# An acidic loop beside a lysine-bearing helix: trials on an antibody interface

The most distinctive feature of this site is a single aspartate on an exposed loop, flanked by tyrosine, isoleucine, glycine and methionine. It offers a binder negative charge and greasy surface side by side. Next to it lie a helix carrying alanine and lysines, and a strand edge with a phenylalanine. The target is a DUF1543 domain-containing protein from Neisseriales; the binder is an antibody Fv, with a heavy chain (HC) and a light chain (LC). Structures and binding effects alike are computed here: plausible as they look, none has been measured.

Target sequence: MKLFIIHVGYYDYDIGMYELHSQFLVASDTAAAAKAKVMAKDVFKAKQMHIDGIQEINQVEGYSLSLQPSTQHIENKIYNYSEIKAL

Starting design: VH: QVQLQESGPGLVKPSETLSVTCTVSGGSISDKFHLWGWIRQPPGKGLEWIGSINSRRRTFYNPSLKSRVTISVDTSKNQFSLKLSSVTAADTAVYYCARSSLELLPLVRVLFLKGIDHWGQGTLVTVSS VL: DIQMTQSPSTLSASVGDSVTITCRASQSIVFLVAWYQQKPGKAPKLLIYKASTLESGVPSRFSGSGSGTEFTLTISSLQPDDFATYYCQQDYRTPWTFGQGTKLEIK

Predicted structure:
């Protein structure tokens, strides 16, 4: 089980936004499986997205990544712009 | 807390232009994450989306009304306005101004509408001779 | 244009009942539906967006579900304040369109 970043693009003509980009973080055994997982997501379908790139993330700044199954929910932390400025 | 308030004449003669202005308080009309729009409801009937305008001044109109509709923004007054030309009795309705917020989904940061999350009180506009 | 068809048009129920209102889209809208409550003489109020996300300040007895073309609004343990007209609306493609409404009446 590896961490993938799937880069996507889309156009949102119904709100007047052209060529938007996003990223999905996916746990998968292969790039092909990661691609399939992203394409099956409702968010991907709802915006009629396309995949621009796939990154398999195995090491960050000298740290090897190992994904472990979790039996309990752990919240991801999200810092907004105001909170970032206060760091 | 954002508040929307409609203003304008309650009576318009046939063939003339219906005009309603929405004054926004408690927030800025220039915010990138909102659409500002107009919904109407004929008495005793359902809801019809007329059109919306985004922070980049791009307008989106219901095709059924497109040739007759203009939506504009006055950022100095924090207002947006509806003009509907060549009105008939069929245009008699309660006119609501509306805000639709865009919400980022966590992690993926994709924008989706929160529906119409703020409505004005509505103003009845009657088209009559 | 995407047509939104609600059923039933009128629903009678008693305080404490649970009710379900159905909305069907003429084509897939994935999950892009919102639900509104409207009382006589007042503006509509957003209840649910993205099919199942509850708007802030809305009681948890309101819930939404569905995907693709079929969506439901469920109100459990009806309160006197819940007797109103309910509308679904798609925000998948312009023109954004509403269902014709469901009037929920006290039995």
């Amino acid at each position: 089980m590896k961490l993938f970043i799937i880069h996507v693009g889309y156009y949102d003509y119904d709100i007047g936004m052209y060529e938007l980009h996003s990223q999905f973080l996916v746990a998968s055994d292969t790039a092909a499986a990661a691609k399939a997982k992203v394409m099956a997501k409702d968010v991907f379908k709802a915006k009629q997205m396309h995949i621009d790139g796939i990154q398999e993330i195995n090491q960050v700044e000298g740290y090897s990544l190992s994904l472990q199954p979790s039996t309990q929910h752990i919240e991801n932390k999200i810092y907004n712009y105001s909170e970032i400025k206060a760091l | 807390q954002v508040q929307l308030q409609e203003s304008g004449p309650g009576l318009v003669k046939p063939s003339e232009t219906l005009s309603v202005t929405c004054t926004v308080s408690g927030g800025s009309i220039s915010d990138k994450f909102h659409l500002w729009g107009w919904i109407r409801q004929p008495p005793g009937k359902g809801l019809e989306w007329i059109g919306s305008i985004n922070s980049r001044r791009r307008t989106f109109y219901n095709p059924s009304l497109k040739s007759r509709v203009t939506i504009s923004v006055d950022t100095s007054k924090n207002q947006f306005s509806l003009k509907l030309s060549s009105v008939t009795a069929a245009d008699t309705a309660v006119y609501y101004c509306a805000r639709s917020s865009l919400e980022l989904l966590p992690l993926v940061r994709v924008l989706f509408l929160k529906g119409i999350d703020h409505w004005g009180q509505g103003t009845l506009v009657t088209v009559s001779s | 244009d995407i047509q939104m068809t609600q059923s039933p048009s009128t629903l009678s129920a008693s305080v404490g009942d649970s009710v379900t209102i159905t909305c069907r889209a003429s084509q897939s809208i994935v999950f892009l539906v919102a639900w509104y409550q409207q009382k006589p003489g007042k503006a509509p109020k957003l209840l649910i967006y993205k099919a199942s996300t509850l708007e802030s300040g809305v009681p948890s007895r309101f819930s939404g579900s569905g995907s693709g073309t079929e969506f439901t609004l469920t109100i459990s343990s009806l309160q006197p304040d819940d007797f109103a007209t309910y509308y679904c609306q798609q925000d998948y493609r312009t023109p954004w369109t509403f269902g014709q409404g469901t009037k929920l009446e006290i039995k």

Antibody residues are numbered sequentially along each chain. The aspartate is D14 of the target. In the starting model, HC CDR loops cover I15 and the strand edge, while LC loops reach D14 and the helix around A46. Each trial below is compared with the parent, the best design so far.

## Trial 1: HC F to M at position 60, HC V to L at position 108

With this pair of mutations, computed binding goes up, and the mutant becomes the parent. In CDR-H2, F60 packs against target D14, I15 and G16, and M60 keeps all of these contacts. In CDR-H3, L108 retains the backbone hydrogen bond to S22 and the packing on F24, and adds V43. Leucine's larger side chain probably accounts for that extra contact, but the two mutations' shares in the gain cannot be separated.

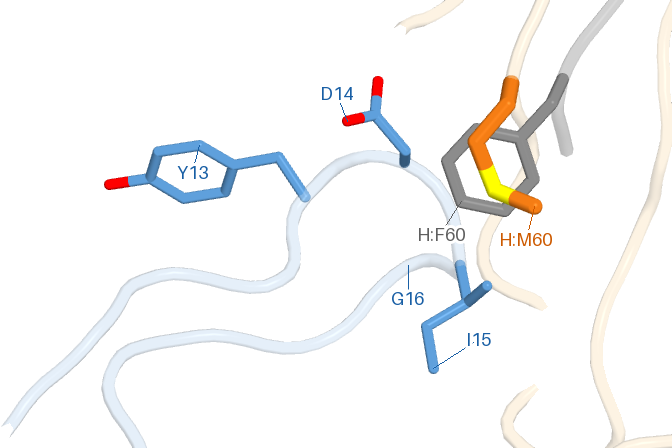
HC F to M at position 60 near target residues Y13, D14, I15 and G16, with the old side chain in gray, the new one in orange and the target in blue. Each close-up shows one of several predicted models, with close polar atoms joined by dashes; the text counts only contacts that most of the models share.

## Trial 2: HC P to R at position 106, HC L to Y at position 111

This CDR-H3 pair is predicted to diminish binding, so the parent stays. Position 106 only grazes target I78, before and after. Y111 keeps its packing on I15 and its backbone hydrogen bond to K47 but loses M17. Elsewhere, HC N54 gives up hydrogen bonds to the backbone of I15 and G16 for one to Y13. The lost contacts may contribute, though they do not show which mutation is responsible.

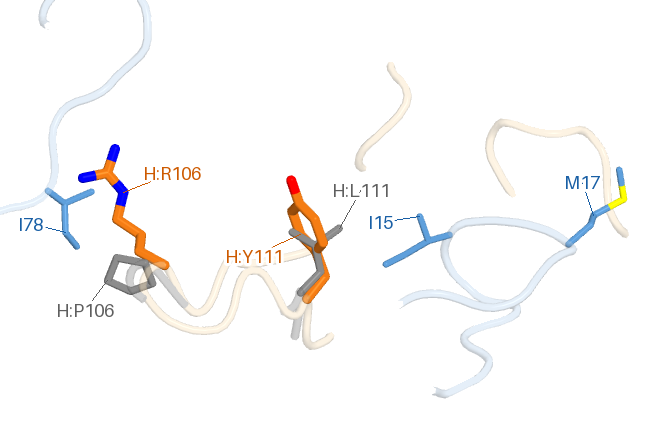
HC L to Y at position 111 and HC P to R at position 106, with target residues I15, M17 and I78.

## Trial 3: HC M to F at position 60, LC T to R at position 94

Together these mutations are expected to hurt binding, and the parent is kept. M60 packs on D14, I15 and G16; F60 packs only on Y13. In CDR-L3, T94 holds D14 through hydrogen bonds and packing, and R94 replaces these with a salt bridge. Opposite charges suit each other, so the arginine is chemically reasonable. The narrower contact at position 60 may outweigh it, but the pair leaves that open.

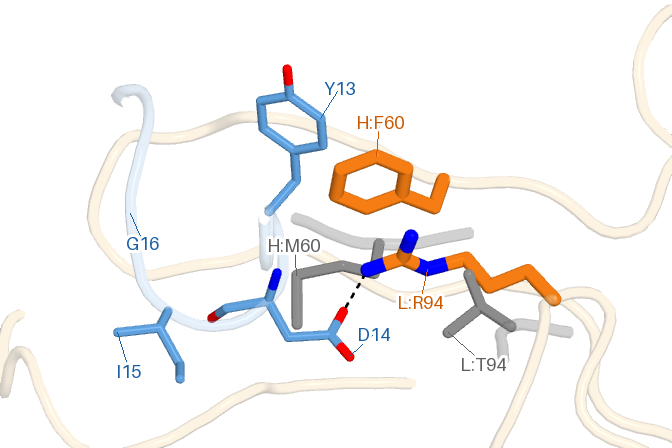
HC M to F at position 60 and LC T to R at position 94 around target residues Y13, D14, I15 and G16.

## Trial 4: HC N to V at position 54, HC L to F at position 108

Computed binding goes down sharply, and the parent remains in place. In the parent, the N54 side chain in CDR-H2 hydrogen-bonds to the backbone of I15 and G16, while L108 packs on F24 and V43 and bonds to S22 through its own backbone. The mutant has no reliable modelled placement, so its new contacts are unknown. One likely cost is that valine's side chain cannot form hydrogen bonds.

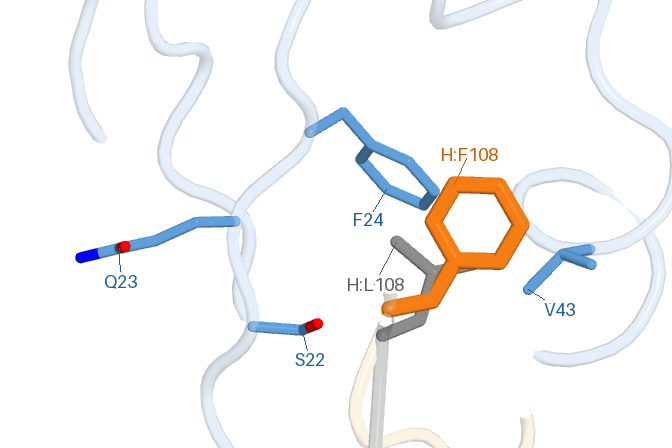
HC L to F at position 108, with target residues S22, Q23, F24 and V43.

## Trial 5: HC R to T at position 58, HC M to I at position 60

This CDR-H2 pair is predicted to weaken binding, and the parent stands. R58 packs on G16 and Y18 and hydrogen-bonds to Y18; T58 keeps only G16. M60 spans D14, I15 and G16, whereas I60 retains I15 alone. HC L111 also loses its packing on I15. Both replacements have shorter side chains, which probably explains the reduced reach.

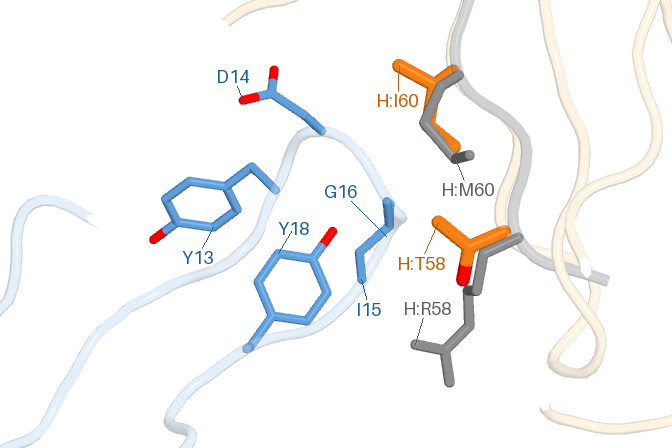
HC M to I at position 60 and HC R to T at position 58, near target residues Y13, D14, I15, G16 and Y18.

## Trial 6: HC S to M at position 55, HC P to R at position 106, HC L to E at position 107

Computed binding hardly moves, so the parent is retained. Position 55, in CDR-H2, has no steady target contact with either residue. At the tip of CDR-H3, R106 loses the proline's slight touch on I78, while E107 still packs on I78 as leucine does. The mutations mostly affect weak or absent contacts, which may be why so little changes.

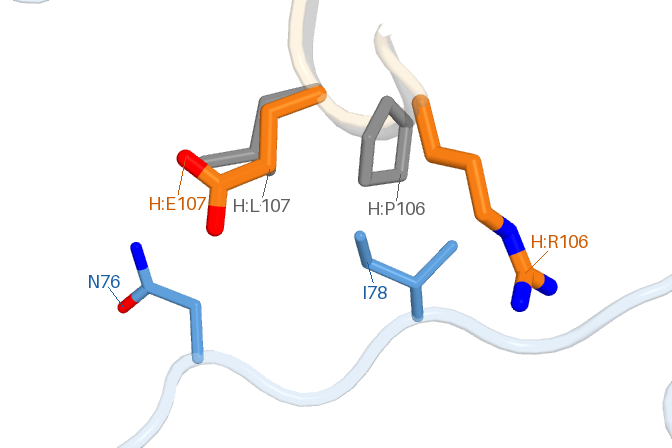
HC L to E at position 107 and HC P to R at position 106 beside target residues N76 and I78.

## Trial 7: HC R to Y at position 58, LC Y to L at position 92

These two mutations are expected to hurt binding badly, and the parent holds. R58 contacts G16 and Y18, with a hydrogen bond to Y18. Y92, in CDR-L3, packs on the helix at A46 and on neighboring Q48. The mutant cannot be placed with confidence. Leucine lacks tyrosine's aromatic ring and hydroxyl, so it may fill this spot poorly, but the arginine changes in the same trial.

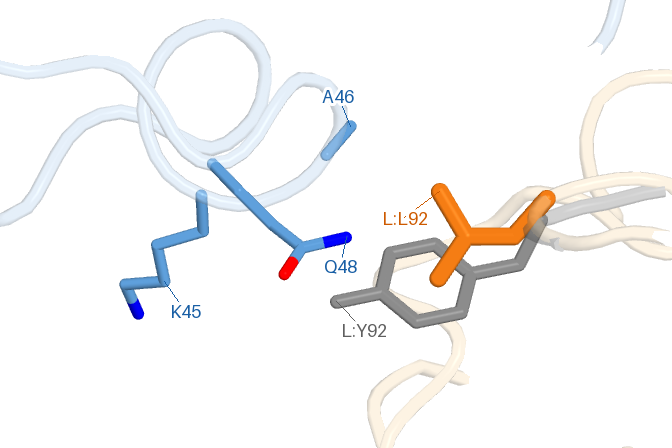
LC Y to L at position 92, laid onto the parent's pose, with target residues K45, A46 and Q48.

## Trial 8: HC L to Y at position 102, HC P to V at position 106, LC V to M at position 30

The combination is predicted to diminish binding severely; the parent does not change. L102 in CDR-H3 packs on I15, P106 grazes I78, and V30 in CDR-L1 packs on D42, K45 and A46. No trustworthy pose emerges for the mutant. Tyrosine would bring a polar hydroxyl toward greasy I15, a possible cost, but nothing here isolates it from the other two changes.

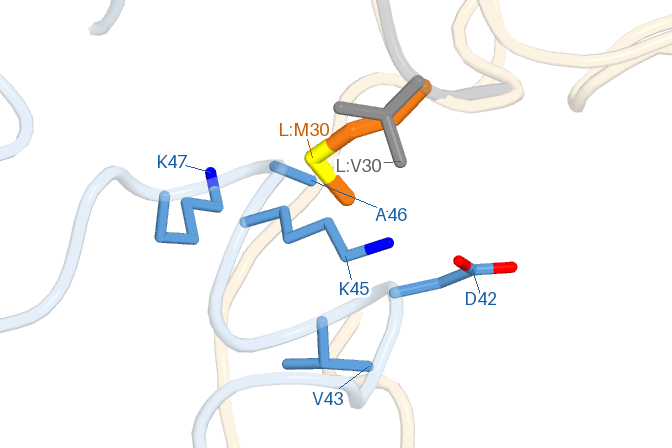
LC V to M at position 30, laid onto the parent's pose, with target residues D42, V43, K45, A46 and K47.

## Trial 9: HC L to F at position 102, LC T to K at position 94

This pair is predicted to boost binding, and the mutant is the new parent. F102 packs on D14 as well as I15, and K94 trades threonine's hydrogen bonds and packing for a salt bridge with D14. Phenylalanine's greater size and lysine's positive charge plausibly suit this corner. HC N54 now bonds to the backbone of Y13 instead of I15, a shift also seen in trials 2 and 3, so that change alone does not foretell a loss.

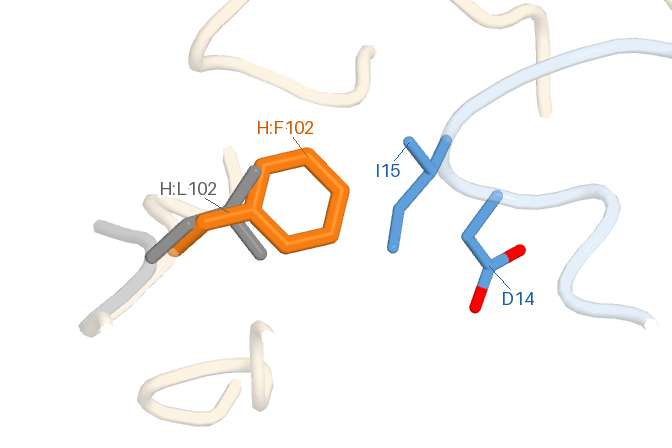
HC L to F at position 102, with target residues D14 and I15.

## Trial 10: HC N to G at position 54, LC F to M at position 31, LC L to A at position 32

Computed binding goes down by a large margin, leaving the parent as it was. N54 hydrogen-bonds to the backbone of Y13 and packs on D14; G54 has no steady contact. In CDR-L1, M31 preserves the packing on D42 and A46, but A32 loses leucine's hold on A46. HC F112 also loses V43. Removing side-chain bulk at positions 54 and 32 probably costs contact, though their shares are unresolved.

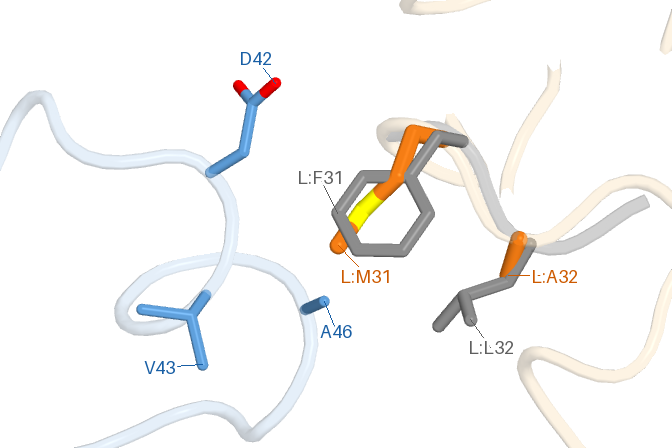
LC F to M at position 31 and LC L to A at position 32, facing target residues D42, V43 and A46.

## Trial 11: HC R to V at position 56, HC V to G at position 110

The two mutations are expected to hurt binding greatly, and the parent persists. R56 in CDR-H2 lightly touches I15, G16 and M17; V110 in CDR-H3 packs on Y10 and K47. The mutant's interface is not modelled reliably. Glycine has no side chain with which to replace valine's packing, a probable part of the loss, but R56 changes too.

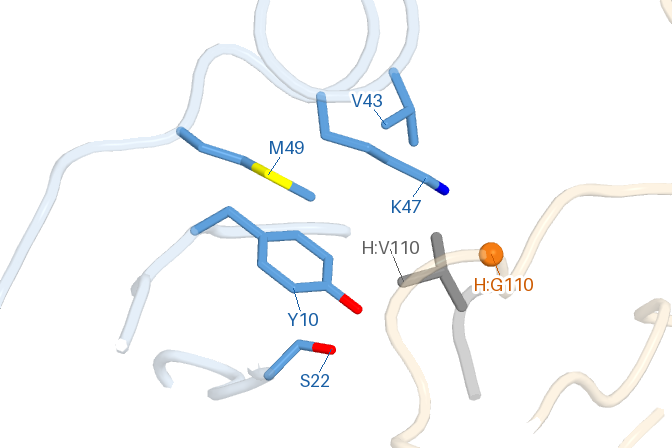
HC V to G at position 110, with target residues Y10, S22, V43, K47 and M49.

## Trial 12: HC L to F at position 111, LC L to Y at position 32, LC Y to L at position 92

Binding is predicted to drop steeply, so the parent carries on. L111 packs on I15 and bonds to K47 through its backbone, L32 packs on A46, and Y92 packs on A46 and Q48. No dependable pose is available for the replacements. The Y-to-L change at position 92 also appears in trial 7, again with a large loss and again in company, so suspicion falls on it without proof.

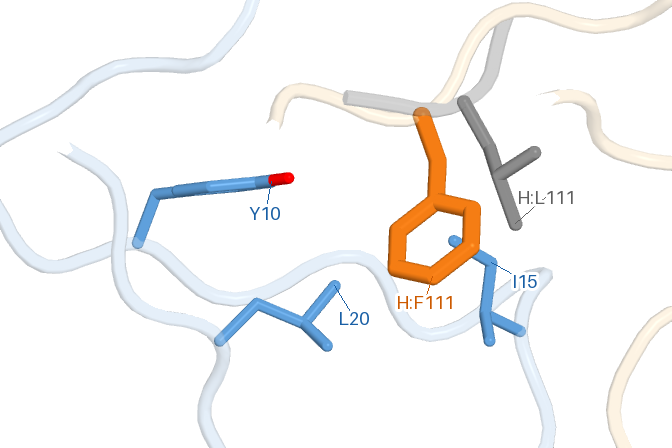
HC L to F at position 111, with target residues Y10, I15 and L20.

## Trial 13: HC L to I at position 35, HC S to M at position 55, HC R to M at position 58

Computed binding goes up, and this mutant takes over as the parent. I35 in CDR-H1 still packs on D14. M55 packs on I15, which serine only grazes, and gains a backbone-to-backbone hydrogen bond with D14. M58 moves from Y13 to M17. Methionine's long, greasy side chain plausibly suits I15 and M17. Nearby, HC R56 now packs on G16 and HC L113 on D14. The gain belongs to the set.

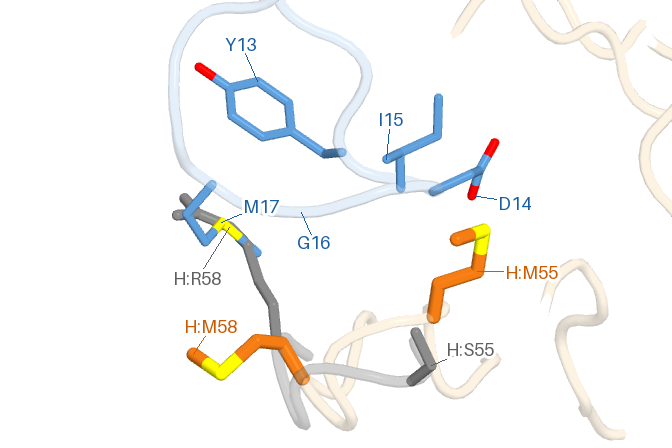
HC R to M at position 58 and HC S to M at position 55, around target residues Y13, D14, I15, G16 and M17.

## Trial 14: HC P to R at position 106, HC L to E at position 107

No real change in binding is predicted, and the parent is kept. P106 packs on I78, while R106 only skims I78 and N80. E107 gives up N76 but stays on I78. As in trial 6, charged residues at this CDR-H3 tip seem neither to help nor to hurt, perhaps because the surviving contact with I78 is enough.

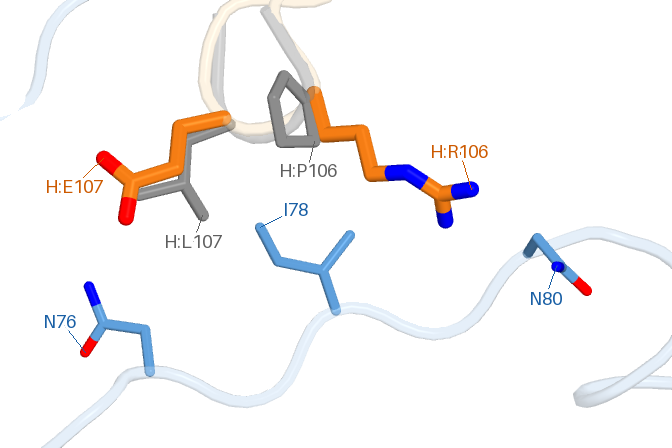
HC L to E at position 107 and HC P to R at position 106, with target residues N76, I78 and N80.

## Trial 15: HC P to R at position 106, LC W to R at position 96

Expected binding stays level, and so does the parent. R106 again reduces packing on I78 to a light touch. In CDR-L3, W96 barely meets D14, and R96 makes no steady contact despite its opposite charge. HC L113 also loses D14. Little seems to depend on W96, probably because its contact is so slight.

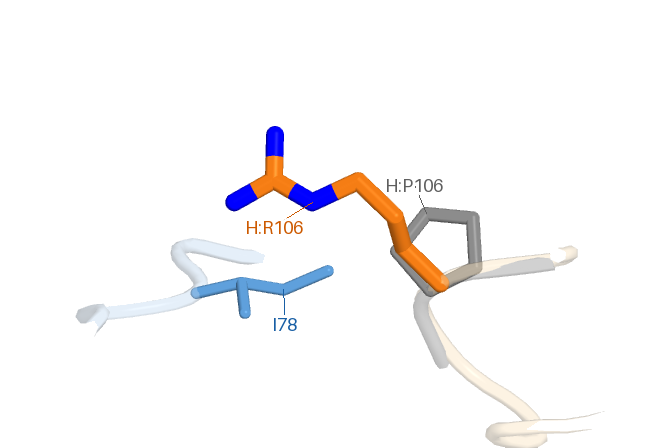
HC P to R at position 106, with target residue I78.

## Trial 16: HC I to R at position 35, HC L to Y at position 107, HC V to Q at position 110

This trio is predicted to diminish binding drastically, and the parent survives. I35 packs on D14, L107 on N76 and I78, and V110 on Y10 and K47. The mutant's contacts cannot be modelled with confidence. Polar glutamine is a doubtful substitute for valine's greasy packing, but any of the three mutations could contribute.

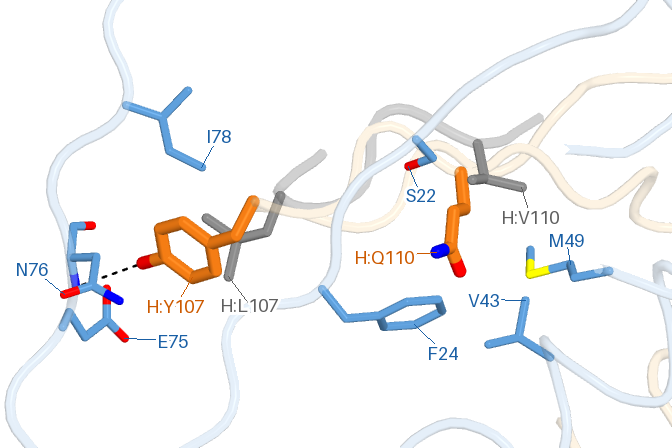
HC V to Q at position 110 and HC L to Y at position 107, with target residues S22, F24, V43, M49, E75, N76 and I78.

## Trial 17: HC L to E at position 107, HC L to Y at position 111

Computed binding is essentially unchanged, and the parent stays. E107 keeps I78 and loses N76. Y111 maintains both the packing on I15 and the backbone hydrogen bond to K47, which may explain why it is tolerated here. Trial 2 pairs the same tyrosine with R106 on an earlier parent and loses ground; the contacts do not fully explain the difference.

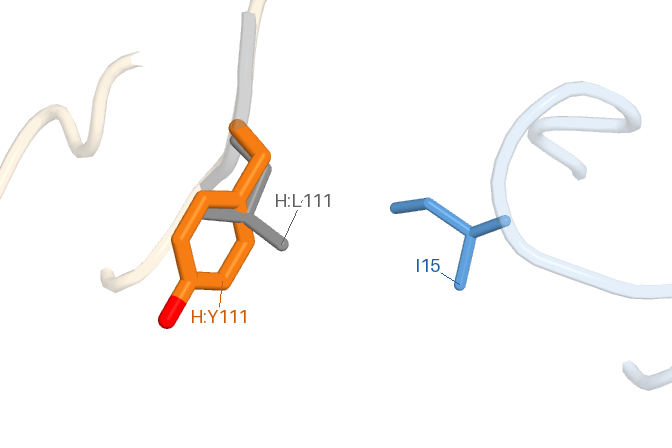
HC L to Y at position 111, with target residue I15.

## Trial 18: HC V to F at position 110, HC F to G at position 112

Together the mutations are expected to hurt binding heavily, so the parent is not replaced. V110 packs on Y10 and K47, and F112 on V43, A46 and K47. The mutant lacks a reliable pose. Glycine cannot supply phenylalanine's broad aromatic packing, a likely cost, although the bulkier residue at position 110 may add its own.

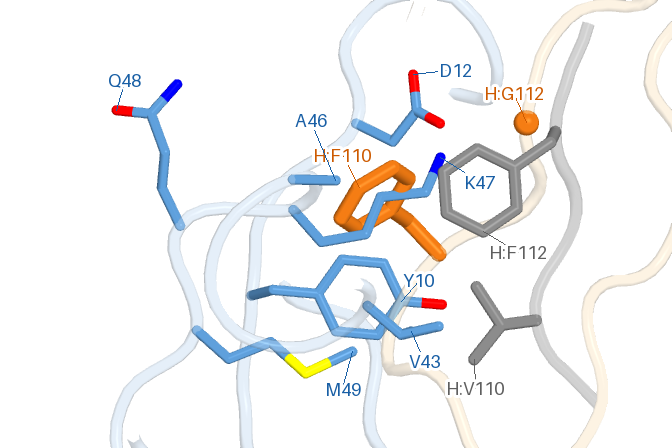
HC V to F at position 110 and HC F to G at position 112, laid onto the parent's pose, with target residues Y10, D12, V43, A46, K47, Q48 and M49.

## The final design

The best design is the mutant from trial 13, predicted to bind far better than the start. It carries I35, M55, M58, M60, F102 and L108 in HC, and K94 in LC. Its modelled interface merits moderate confidence.

Final design: VH: QVQLQESGPGLVKPSETLSVTCTVSGGSISDKFHIWGWIRQPPGKGLEWIGSINMRRMTMYNPSLKSRVTISVDTSKNQFSLKLSSVTAADTAVYYCARSSFELLPLLRVLFLKGIDHWGQGTLVTVSS VL: DIQMTQSPSTLSASVGDSVTITCRASQSIVFLVAWYQQKPGKAPKLLIYKASTLESGVPSRFSGSGSGTEFTLTISSLQPDDFATYYCQQDYRKPWTFGQGTKLEIK

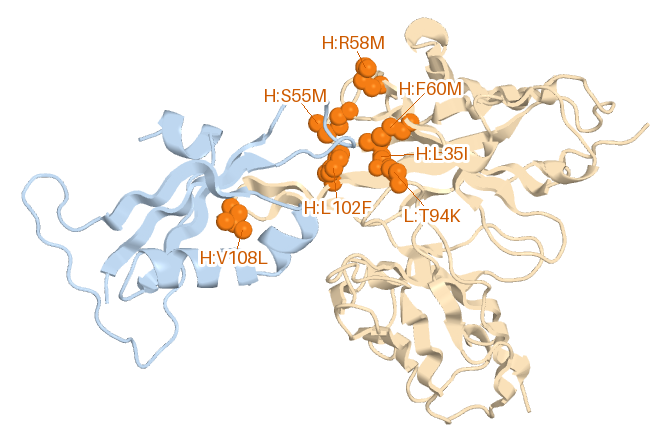
The whole final complex, with the target in pale blue, the binder in pale orange and the side chains that differ from the start as orange spheres.

## What this target wants from a binder

The predictions favor a positive charge near D14 together with greasy side chains around it. K94 in LC supplies the charge in a winning pair; R94 makes the same salt bridge in a losing one, so charge alone is not enough. In HC, F102 and M55 cover I15, M58 reaches M17, and M60 does better in its pairings than phenylalanine or isoleucine. N54 appears to need a side chain that can hydrogen-bond to the loop's backbone: both valine and glycine appear in large losses, though never alone.

Along the strand edge and helix, the models favor L108 against F24 and V43, V110 against Y10 and K47, and F112 against V43, A46 and K47. Glycine, glutamine and phenylalanine at position 110 all accompany large losses, so a compact, greasy residue looks safest there. In LC, V30, F31, L32 and Y92 line the helix around A46, and changes among them coincide with steep drops, always in combination.

The CDR-H3 tip is more forgiving: R106 and E107 leave predicted binding level in several combinations, making them candidates for tuning other properties. The main things to avoid are stripping side chains from the central contacts, swapping the asparagine at position 54 for a residue that cannot hydrogen-bond through its side chain, and expecting opposite charge to rescue a position that barely reaches the target.